Engineering an antibody Fv against ribosomal protein eL31

The antibody covers a surface of Aeropyrum pernix eL31, a protein of the large ribosomal subunit, where several strands lie beside a helix and its neighbouring loops. The strands mix hydrophobic and basic side chains, while the start of the helix is acidic.

Target: MPSEGTWVYVVNLRRVYWGRRTRRAIRAVRMVREFVRRHTKADEVVIDNELNNYIWSRSREKPPARVKIIVSIREEEPEEGGERIRKAVVRLAGRKLRPGRYKG

Starting Fv: VH: QVQLQQSGPRLVRPSQTLSLTCAISGDSVSSDDAAWSWIRQSPSRGLEWLGRTYYRSDWYNDYAVSVKSRITVNPDTSRNQFTLQLNSVTPEDTALYYCARHDYDSFGYYFDYWGQGTLVTVSS VL: QSALTQPASVSGSPGQSITISCTGTSSDVGGWNYVSWYQQHPDKAPKVLLYEVSDRPSGVSSRFSGSKSGNTASLTISGLQAEDQADYHCSSYTYDSTYVFGGGTKLTVL

Co-folded model of the target and the binder:
């Protein structure tokens, strides 16, 4: 099992447009978090401010249909005697970065 | 190639506002692949990141907690530059001030281009 | 006080290896792999040596290497040379979307 690494994904967010307009950006952020948990088995997902700002950039009702993200995975022990956890930090990827595995 | 050229006064009196400008060539301040920071350096505290401005469909800022109540970092797209405004300065704000670019397309949160530095003295 | 702890100084002889430590918390150094190292010669701006703990930008010598264990990152300089005499700074991104630096380490080449 790969324990740490860095990946670039494109997340399809079009499904958020199937529901209420006023909740689309909230659902978009949730979809990103769920996507990361599913693909990396992360126990904890931290969304960087730049990605969150991008998703909300026009309004809560008009999130982008797709978003490119960088996901960095680390396993750590949260405190003495605690179980090891997988933690993902999720960032907005630049336009030029191609999807794929980059480190790990 | 990106270059950052700083300008601004080098002496500021206590309680006044410190203002510095960083002119950008080789990139755009509104590039959504970058962020633009101010960092200062003093013998007692070393390097200290102060804040940044960046464009991601709109303009945003992040500021260090230690200066958040006094700092503003603004872009100027017409002149392709960004500014630091630090209010209510004290002698503890005396430092060498740098502007720097944070390349968002790189995988590290690191500063790849730095200005030349401006030594600002705060004294009466 | 700096957010990250570095030794104030280290020294070594030409040809030796030296290591500089950088200790933070689980919300910065220990949280993510976003640690960078900068070299700064007198009267010059810092120049990045390593990012993401251990990656080298183009043009940086392979004599510079990095690692991390827990909340402590390390910069190792092998084959020490006179030109390595400089200040070295570590930095880390934080969970609050801010950036923090260590206090700096003066390397003296004997």
């Amino acid at each position: 099992m790969p324990s740490e690494g860095t990946w670039v994904y494109v997340v399809n967010l079009r499904r958020v447009y199937w529901g209420r307009r006023t909740r689309r950006a909230i659902r978009a952020v949730r979809m990103v978090r769920e996507f990361v948990r599913r693909h990396t088995k992360a126990d904890e997902v931290v969304i960087d401010n730049e990605l969150n700002n991008y998703i909300w950039s026009r309004s809560r009702e008009k999130p982008p249909a797709r978003v490119k993200i960088i996901v960095s995975i680390r396993e750590e022990e949260p405190e003495e005697g605690g179980e090891r956890i997988r933690k993902a930090v999720v960032r907005l990827a630049g336009r030029k970065l191609r999807p794929g595995r980059y480190k790990g | 190639q990106v270059q950052l050229q700083q300008s601004g006064p080098r002496l500021v009196r206590p309680s006044q506002t410190l203002s510095l400008t960083c002119a950008i060539s080789g990139d755009s301040v509104s590039s959504d692949d970058a962020a633009w920071s101010w960092i200062r350096q003093s013998p007692s505290r070393g390097l200290e990141w102060l804040g940044r401005t960046y464009y991601r469909s709109d303009w945003y800022n992040d500021y260090a907690v230690s200066v958040k109540s006094r700092i503003t970092v603004n872009p100027d797209t017409s002149r392709n530059q960004f500014t630091l405004q630090l209010n209510s300065v004290t002698p503890e704000d005396t430092a060498l001030y740098y502007c720097a670019r944070h390349d968002y397309d790189s995988f590290g949160y690191y500063f790849d281009y730095w200005g030349q530095g401006t030594l600002v003295t705060v004294s009466s | 006080q700096s957010a990250l702890t570095q030794p104030a100084s280290v020294s070594g002889s030409p040809g030796q290896s030296i290591t500089i430590s950088c200790t933070g918390t689980s919300s910065d150094v220990g949280g993510w792999n976003y640690v960078s190292w900068y070299q700064q010669h007198p009267d010059k701006a810092p120049k990045v040596l390593l990012y993401e703990v251990s990656d080298r930008p183009s043009g940086v010598s392979s004599r510079f290497s990095g690692s991390k264990s827990g909340n402590t990152a390390s910069l190792t300089i092998s084959g020490l040379q006179a030109e390595d005499q400089a200040d070295y700074h570590c930095s880390s991104y934080t969970y609050d979307s801010t950036y923090v630096f260590g206090g700096g380490t003066k390397l003296t080449v004997l």

Numbering runs sequentially along each chain. Antibody residues carry the prefix VH or VL, and all others belong to the target. Every structure here is modelled, and every verdict on binding is a prediction drawn from the model, not a measurement. Each variant is built from and compared with the reference, the best design so far, which is initially the starting Fv.

1. The first variant combines VH D33->S, VL S36->H and VL D55->N. VH D33 in CDR-H1 forms a salt bridge with R95, VL D55 in CDR-L2 forms one with K103, and VL S36 has no stable contact. The modelled interaction probably gets weaker, and the reference stands. The variant cannot be placed reliably on the target, so the effects of the lost charges and the new histidine cannot be separated.

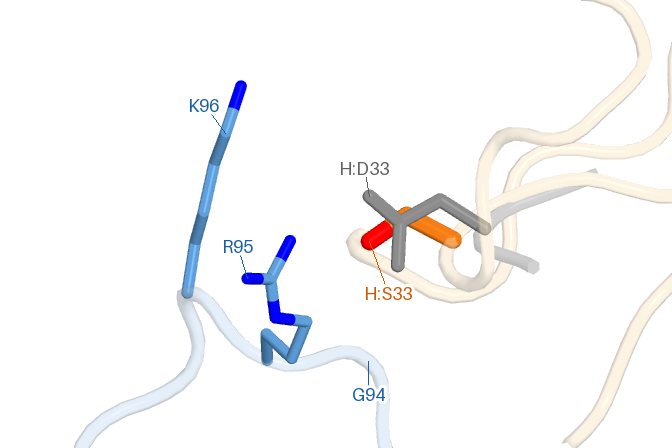
VH D33->S near target G94, R95 and K96, with the old side chain gray, the new one orange and target residues blue. Throughout, dashed lines are the polar contacts of just the one model drawn; some don't hold up in repeat predictions, and the text doesn't count them.

2. VL G31->W replaces a CDR-L1 glycine that grazes R74, E76 and K87, and VL S97->L replaces a CDR-L3 serine that hydrogen-bonds to D48 and rests against N49. The pair is predicted to impair binding and is dropped. No dependable structure emerges, but crowding by tryptophan or loss of the serine hydroxyl could be responsible.

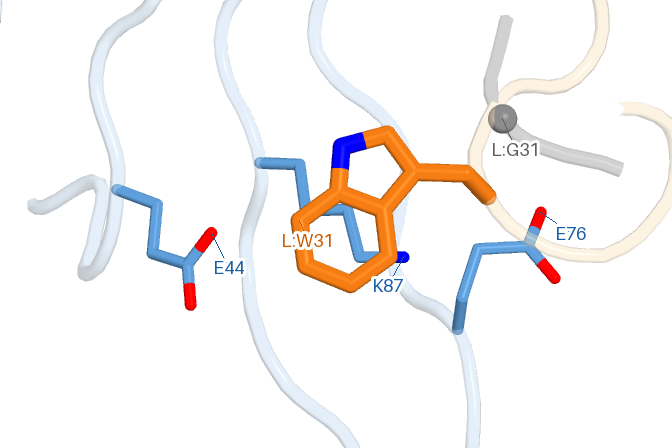
VL G31->W with target E44, E76 and K87.

3. Next come VH Y54->Q and VH F107->G. The CDR-H2 tyrosine lies against E50 and hydrogen-bonds to N53. The CDR-H3 phenylalanine covers T6, V8, I70, L97 and Y102, and its backbone bonds to R91. The change is predicted to be damaging and is not kept. The new geometry is uncertain, although glycine would presumably leave that largely hydrophobic patch bare.

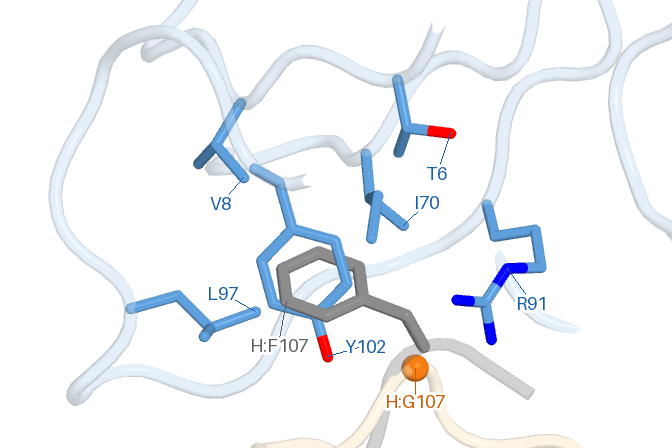
VH F107->G with target T6, V8, I70, L97 and Y102.

4. VH D33->S, which removes a partner of R95, is now paired with VL Y99->W, at a CDR-L3 position lacking stable contacts. Predicted binding improves slightly, and this variant becomes the reference. Neither new residue engages the target steadily, and VH Y109 loses a hydrogen bond to D48. The contacts do not explain the gain, but the salt bridge appears dispensable.

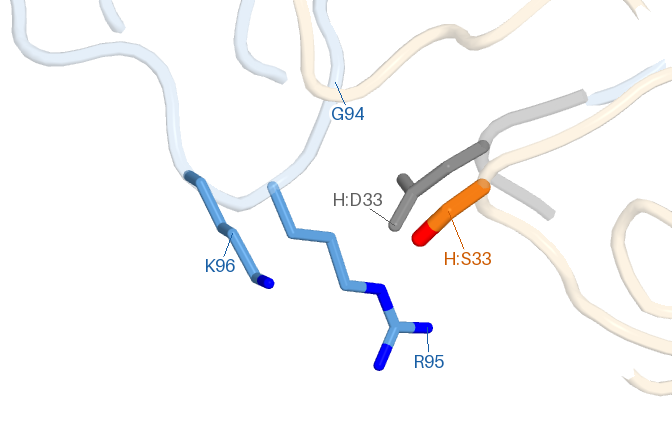
VH D33->S beside target G94, R95 and K96.

5. This variant carries VH R56->I, VH F107->D, VL N33->Y, VL Y34->G and VL S97->H. In VH, the arginine pairs with E50 and touches L92, while the phenylalanine covers the hydrophobic patch. In VL, the asparagine touches R74, the tyrosine bonds to R91, and the serine bonds to D48 and N49. The modelled interaction gets much weaker, and the reference is retained. No reliable arrangement is found, plausibly because several contacts are disrupted while a charge is aimed at a nonpolar surface.

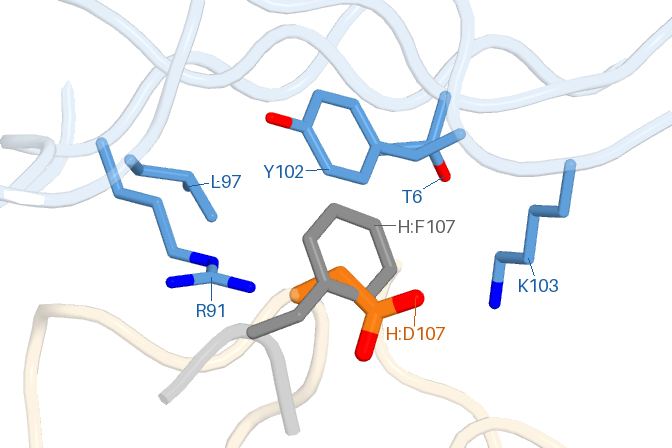
VH F107->D with target T6, R91, L97 and Y102.

6. The substitutions are VH R56->Y, VH D105->Y, VL W32->L, VL N33->E and VL D96->Q. VH R56 pairs with E50, and VH D105 bonds to the R95 backbone and touches K96. VL W32 covers D48 and V89, VL N33 meets R74, and VL D96 brushes N49. The set is predicted to be severely damaging and is discarded. Its placement is unresolved, but losing the E50 salt bridge, as in variant 5, may contribute.

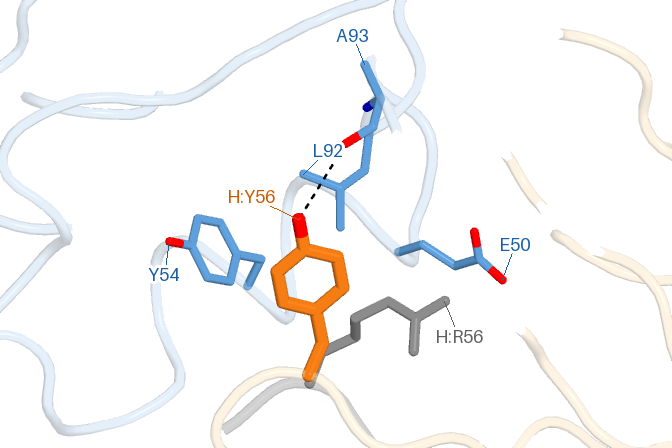
VH R56->Y with target E50, Y54 and L92.

7. VL G31->A, VL N33->D and VL D55->N alter a glycine skimming R74 and V89, an asparagine resting on R74, and the aspartate paired with K103. They are predicted to be tolerated, with no clear change, so the reference stays. VL D33 now forms a salt bridge with R74, and the VL A31 backbone bonds to the same arginine. These gains may be offset by the lost K103 bridge.

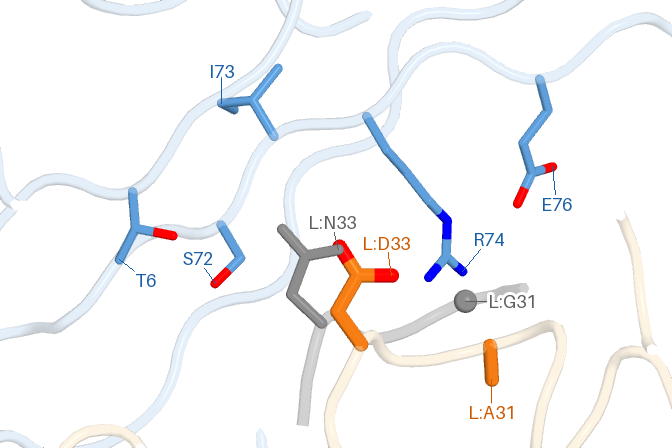
VL N33->D and VL G31->A with target S72, R74 and E76.

8. VL N33->D and VL D55->N recur, facing R74 and K103, alongside VL W32->Y, VL S36->T and VL E52->Y. The tryptophan covers D48 and V89, the serine has no stable contact, and the CDR-L2 glutamate hydrogen-bonds to T6. The modelled interaction gets slightly stronger, and all are carried forward. A salt bridge to R74 again replaces the one to K103, VL Y32 touches only V89, and VL Y52 keeps the T6 bond while lying against K103. That added packing may help, though it is not tested alone.

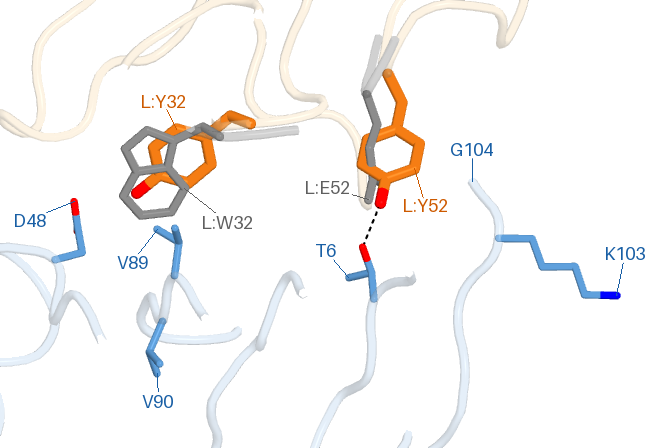
VL E52->Y and VL W32->Y with target T6, D48, V89 and K103.

9. VH S106->L changes a CDR-H3 serine without stable contacts, and VL Y32->W restores tryptophan beside V89. A slight advantage is predicted, making this the reference. The leucine settles on T6, I70, L97 and Y102, with its backbone bonded to R91, while VH F107 shifts from Y102 toward G104. VL W32 regains D48. Either larger side chain could help by covering more surface.

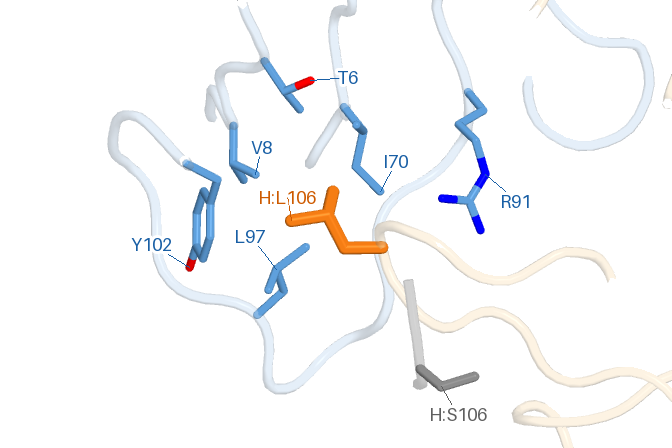
VH S106->L with target T6, I70, L97 and Y102, the old binder superimposed on the new pose.

10. Here VH D58->K, VH L106->S, VH F107->Y and VL D96->S are combined. VH D58 grazes target S57, VH L106 occupies the hydrophobic patch, VH F107 touches K103 and G104, and VL D96 has no regular partner. The variant is predicted to improve binding slightly and is adopted. VH Y107 moves onto I70 and Y102 as VH S106 largely withdraws, and VH K58 rests against target S57. The patch apparently accepts a side chain from either CDR-H3 position, but the source of the gain is unclear.

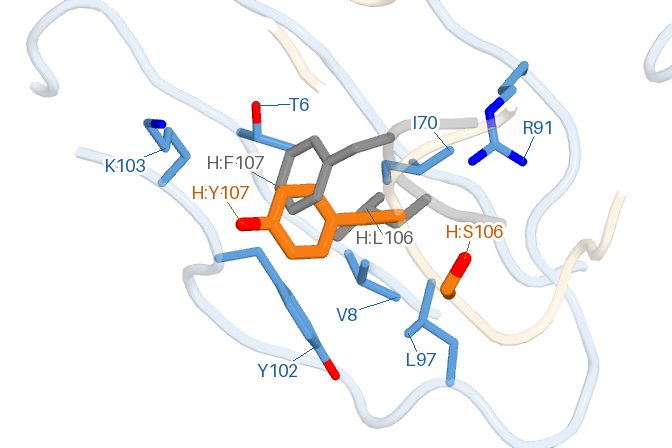
VH F107->Y and VH L106->S with target I70, R91, L97 and Y102.

11. VH Y107->F removes the hydroxyl from the ring on I70 and Y102, and VL S26->K lengthens a CDR-L1 residue that just reaches E79. Together they are predicted to impair binding, leaving the reference unchanged. The lysine gains a salt bridge with E79, and the phenylalanine adds T6 and G104. However, VL W32 leaves D48 and R91, and VL Y52 loses a bond to S72, losses that may outweigh the additions.

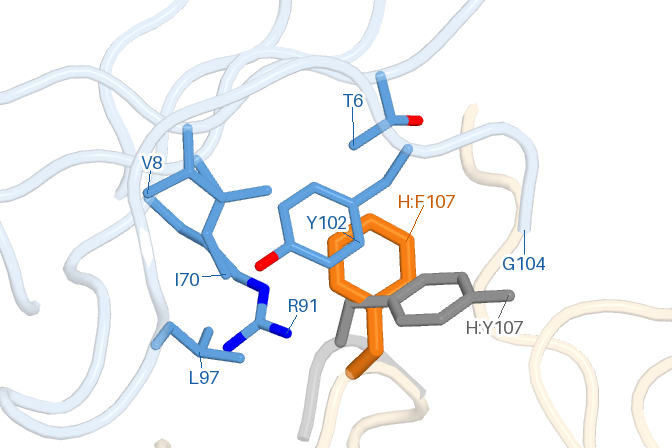
VH Y107->F with target T6, I70, Y102 and G104.

12. VH Y107->F, on the same patch, now accompanies VH R101->K and VL Y93->W. The arginine has no stable contact, while VL Y93 in CDR-L3 both touches and hydrogen-bonds to D48. The modelled interaction weakens, and the variant is set aside. VL W93 preserves both contacts, but VL W32 loses R91 and VL Y52 loses S72 and K103. The fit of the VL loops may again be disturbed.

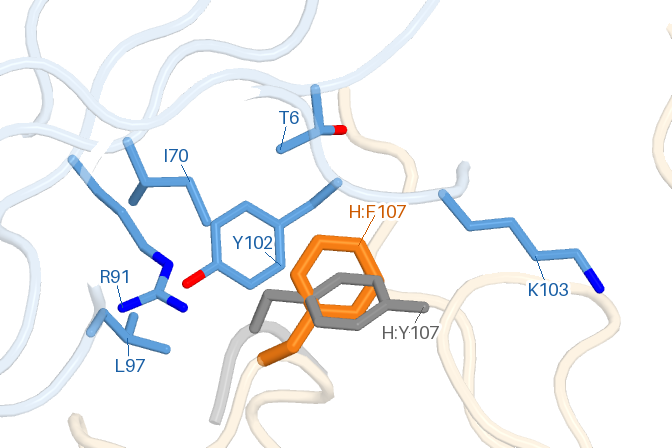
VH Y107->F with target T6, I70, Y102 and K103.

13. This variant introduces VH D32->L, VH Y109->R, VL W32->K and VL S54->Q. VH D32 pairs with R95, VH Y109 bonds to E50 and lies against R91, VL W32 covers D48, V89 and R91, and VL S54 bonds to K103. A large loss of binding is predicted, and none is kept. The model offers no trustworthy placement. Repulsion is a reasonable guess, since two aromatic neighbours of the positive R91 become positive themselves.

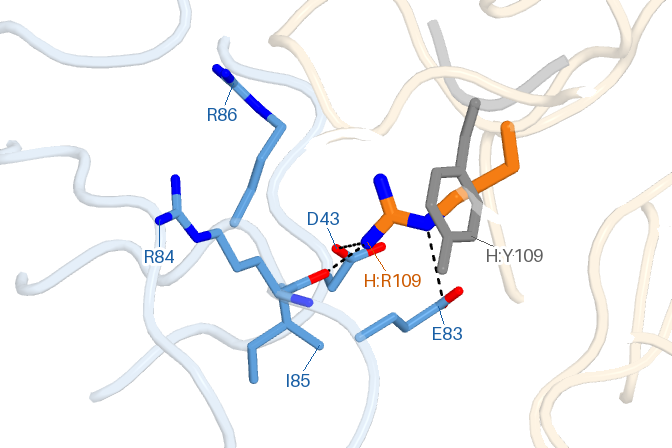
VH Y109->R with target D43, E83, R84, I85 and R86, the old binder superimposed on the new pose.

14. VH S57->E and VH Y109->W join VH R101->K and VH Y107->F. VH S57 brushes target S57, VH Y109 contacts E50 and R91, VH R101 has no steady partner, and VH Y107 covers I70 and Y102. The combination is predicted to be advantageous and becomes the reference. VH E57 rests on target S57 and R58, VH F107 on T6 and Y102, and VH W109 on R91, without the E50 bond. Since variant 12 shares the other two substitutions, the glutamate or the tryptophan may be responsible. A broad indole ring is well suited to lying against arginine.

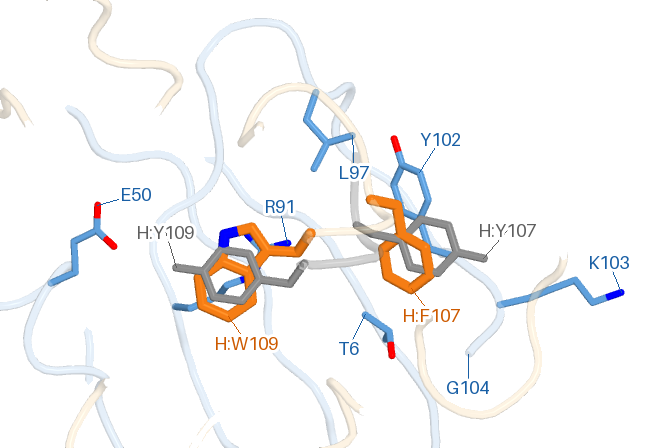
VH Y107->F and VH Y109->W with target T6, E50, R91 and Y102.

15. VH E57->D shortens the side chain touching target S57 and R58, and VH H102->Q changes a CDR-H3 residue with no stable contact. Predicted binding is essentially unchanged, so the reference remains. VH D57 forms a salt bridge with R58, perhaps balanced by the loss of hydrogen bonds from VH Y54 to N53 and from VL G30 to R74.

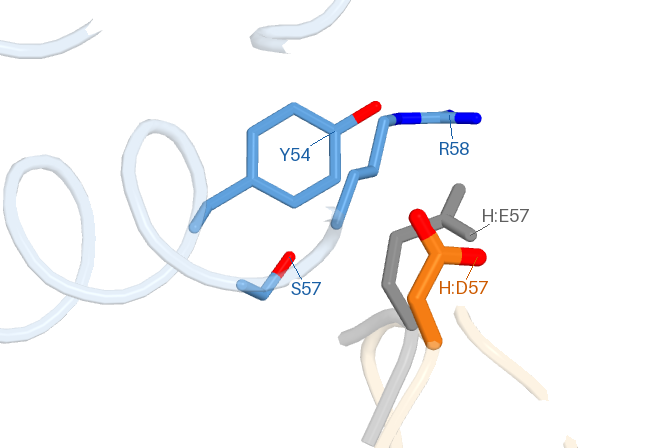
VH E57->D with target Y54, S57 and R58.

16. VH K101->R, VH H102->E and VL R56->K all affect residues without steady target contacts. They are predicted to be damaging and are not retained. The new residues likewise make no stable contact, yet VL W32 loses D48 and R91, and VL D33 loses its bridge to R74. The effect seems indirect, possibly arising from the new charge in CDR-H3.

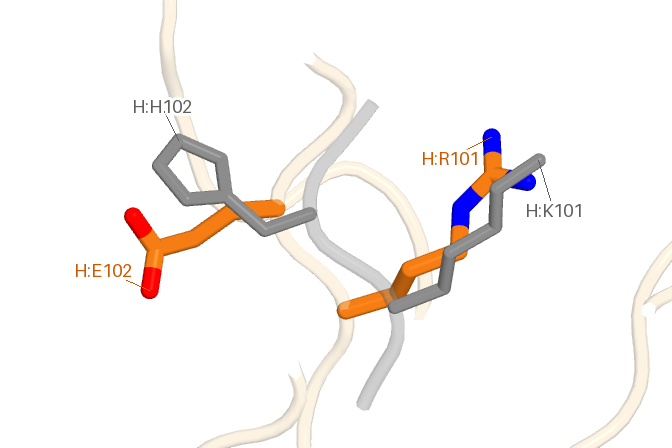
VH K101->R and VH H102->E, with no target residue near enough to be shown.

17. VH K101->R and VL R56->K are tried with VH H102->Q and VH E57->S. Of the old residues, only the glutamate steadily touches the target, at S57 and R58. The modelled interaction gets slightly stronger, and the variant becomes the reference. VH S57 only skims the surface and VH K58 leaves target S57, so the contacts do not account for the gain. Comparison with variant 16 suggests that glutamine suits VH position 102 better than glutamate, although VH position 57 also differs.

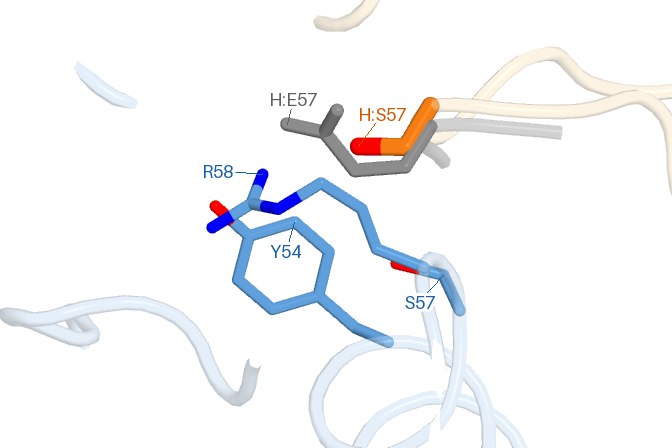
VH E57->S with target Y54, S57 and R58.

Variant 17 is the best design overall, with a confidently modelled interface and far stronger predicted binding than the starting Fv. Its VH carries D33->S, D58->K, H102->Q and Y109->W. Its VL carries N33->D, S36->T, E52->Y, D55->N, R56->K, D96->S and Y99->W.

Final Fv: VH: QVQLQQSGPRLVRPSQTLSLTCAISGDSVSSDSAAWSWIRQSPSRGLEWLGRTYYRSKWYNDYAVSVKSRITVNPDTSRNQFTLQLNSVTPEDTALYYCARQDYDSFGWYFDYWGQGTLVTVSS VL: QSALTQPASVSGSPGQSITISCTGTSSDVGGWDYVTWYQQHPDKAPKVLLYYVSNKPSGVSSRFSGSKSGNTASLTISGLQAEDQADYHCSSYTYSSTWVFGGGTKLTVL

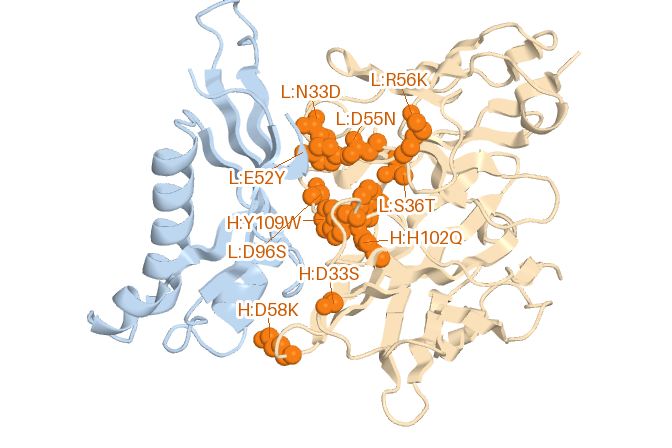
The final complex, with the target pale blue, the binder pale orange and side chains that differ from the start as orange spheres.

The predictions favor aromatic side chains over the strands of eL31. VH W109, VL W32 and VL Y34 surround R91, phenylalanine or tyrosine at VH position 107 covers the patch around Y102, and VL Y52 spans T6 and K103. At the acidic start of the helix, they favor a positive charge and hydrogen-bond donors: VH R56 and VH Y104 for E50, and VL Y93 and VL S97 for D48. Aspartates at VH position 32 and VL position 33 complement R95 and R74.

Because the substitutions come in groups, these individual preferences remain inferences. The predictions argue against replacing interface rings with glycine or charged residues, and against giving up VH R56 or VL S97. An added salt bridge does not reliably improve predicted binding, particularly when existing packing and hydrogen bonds are lost along the way.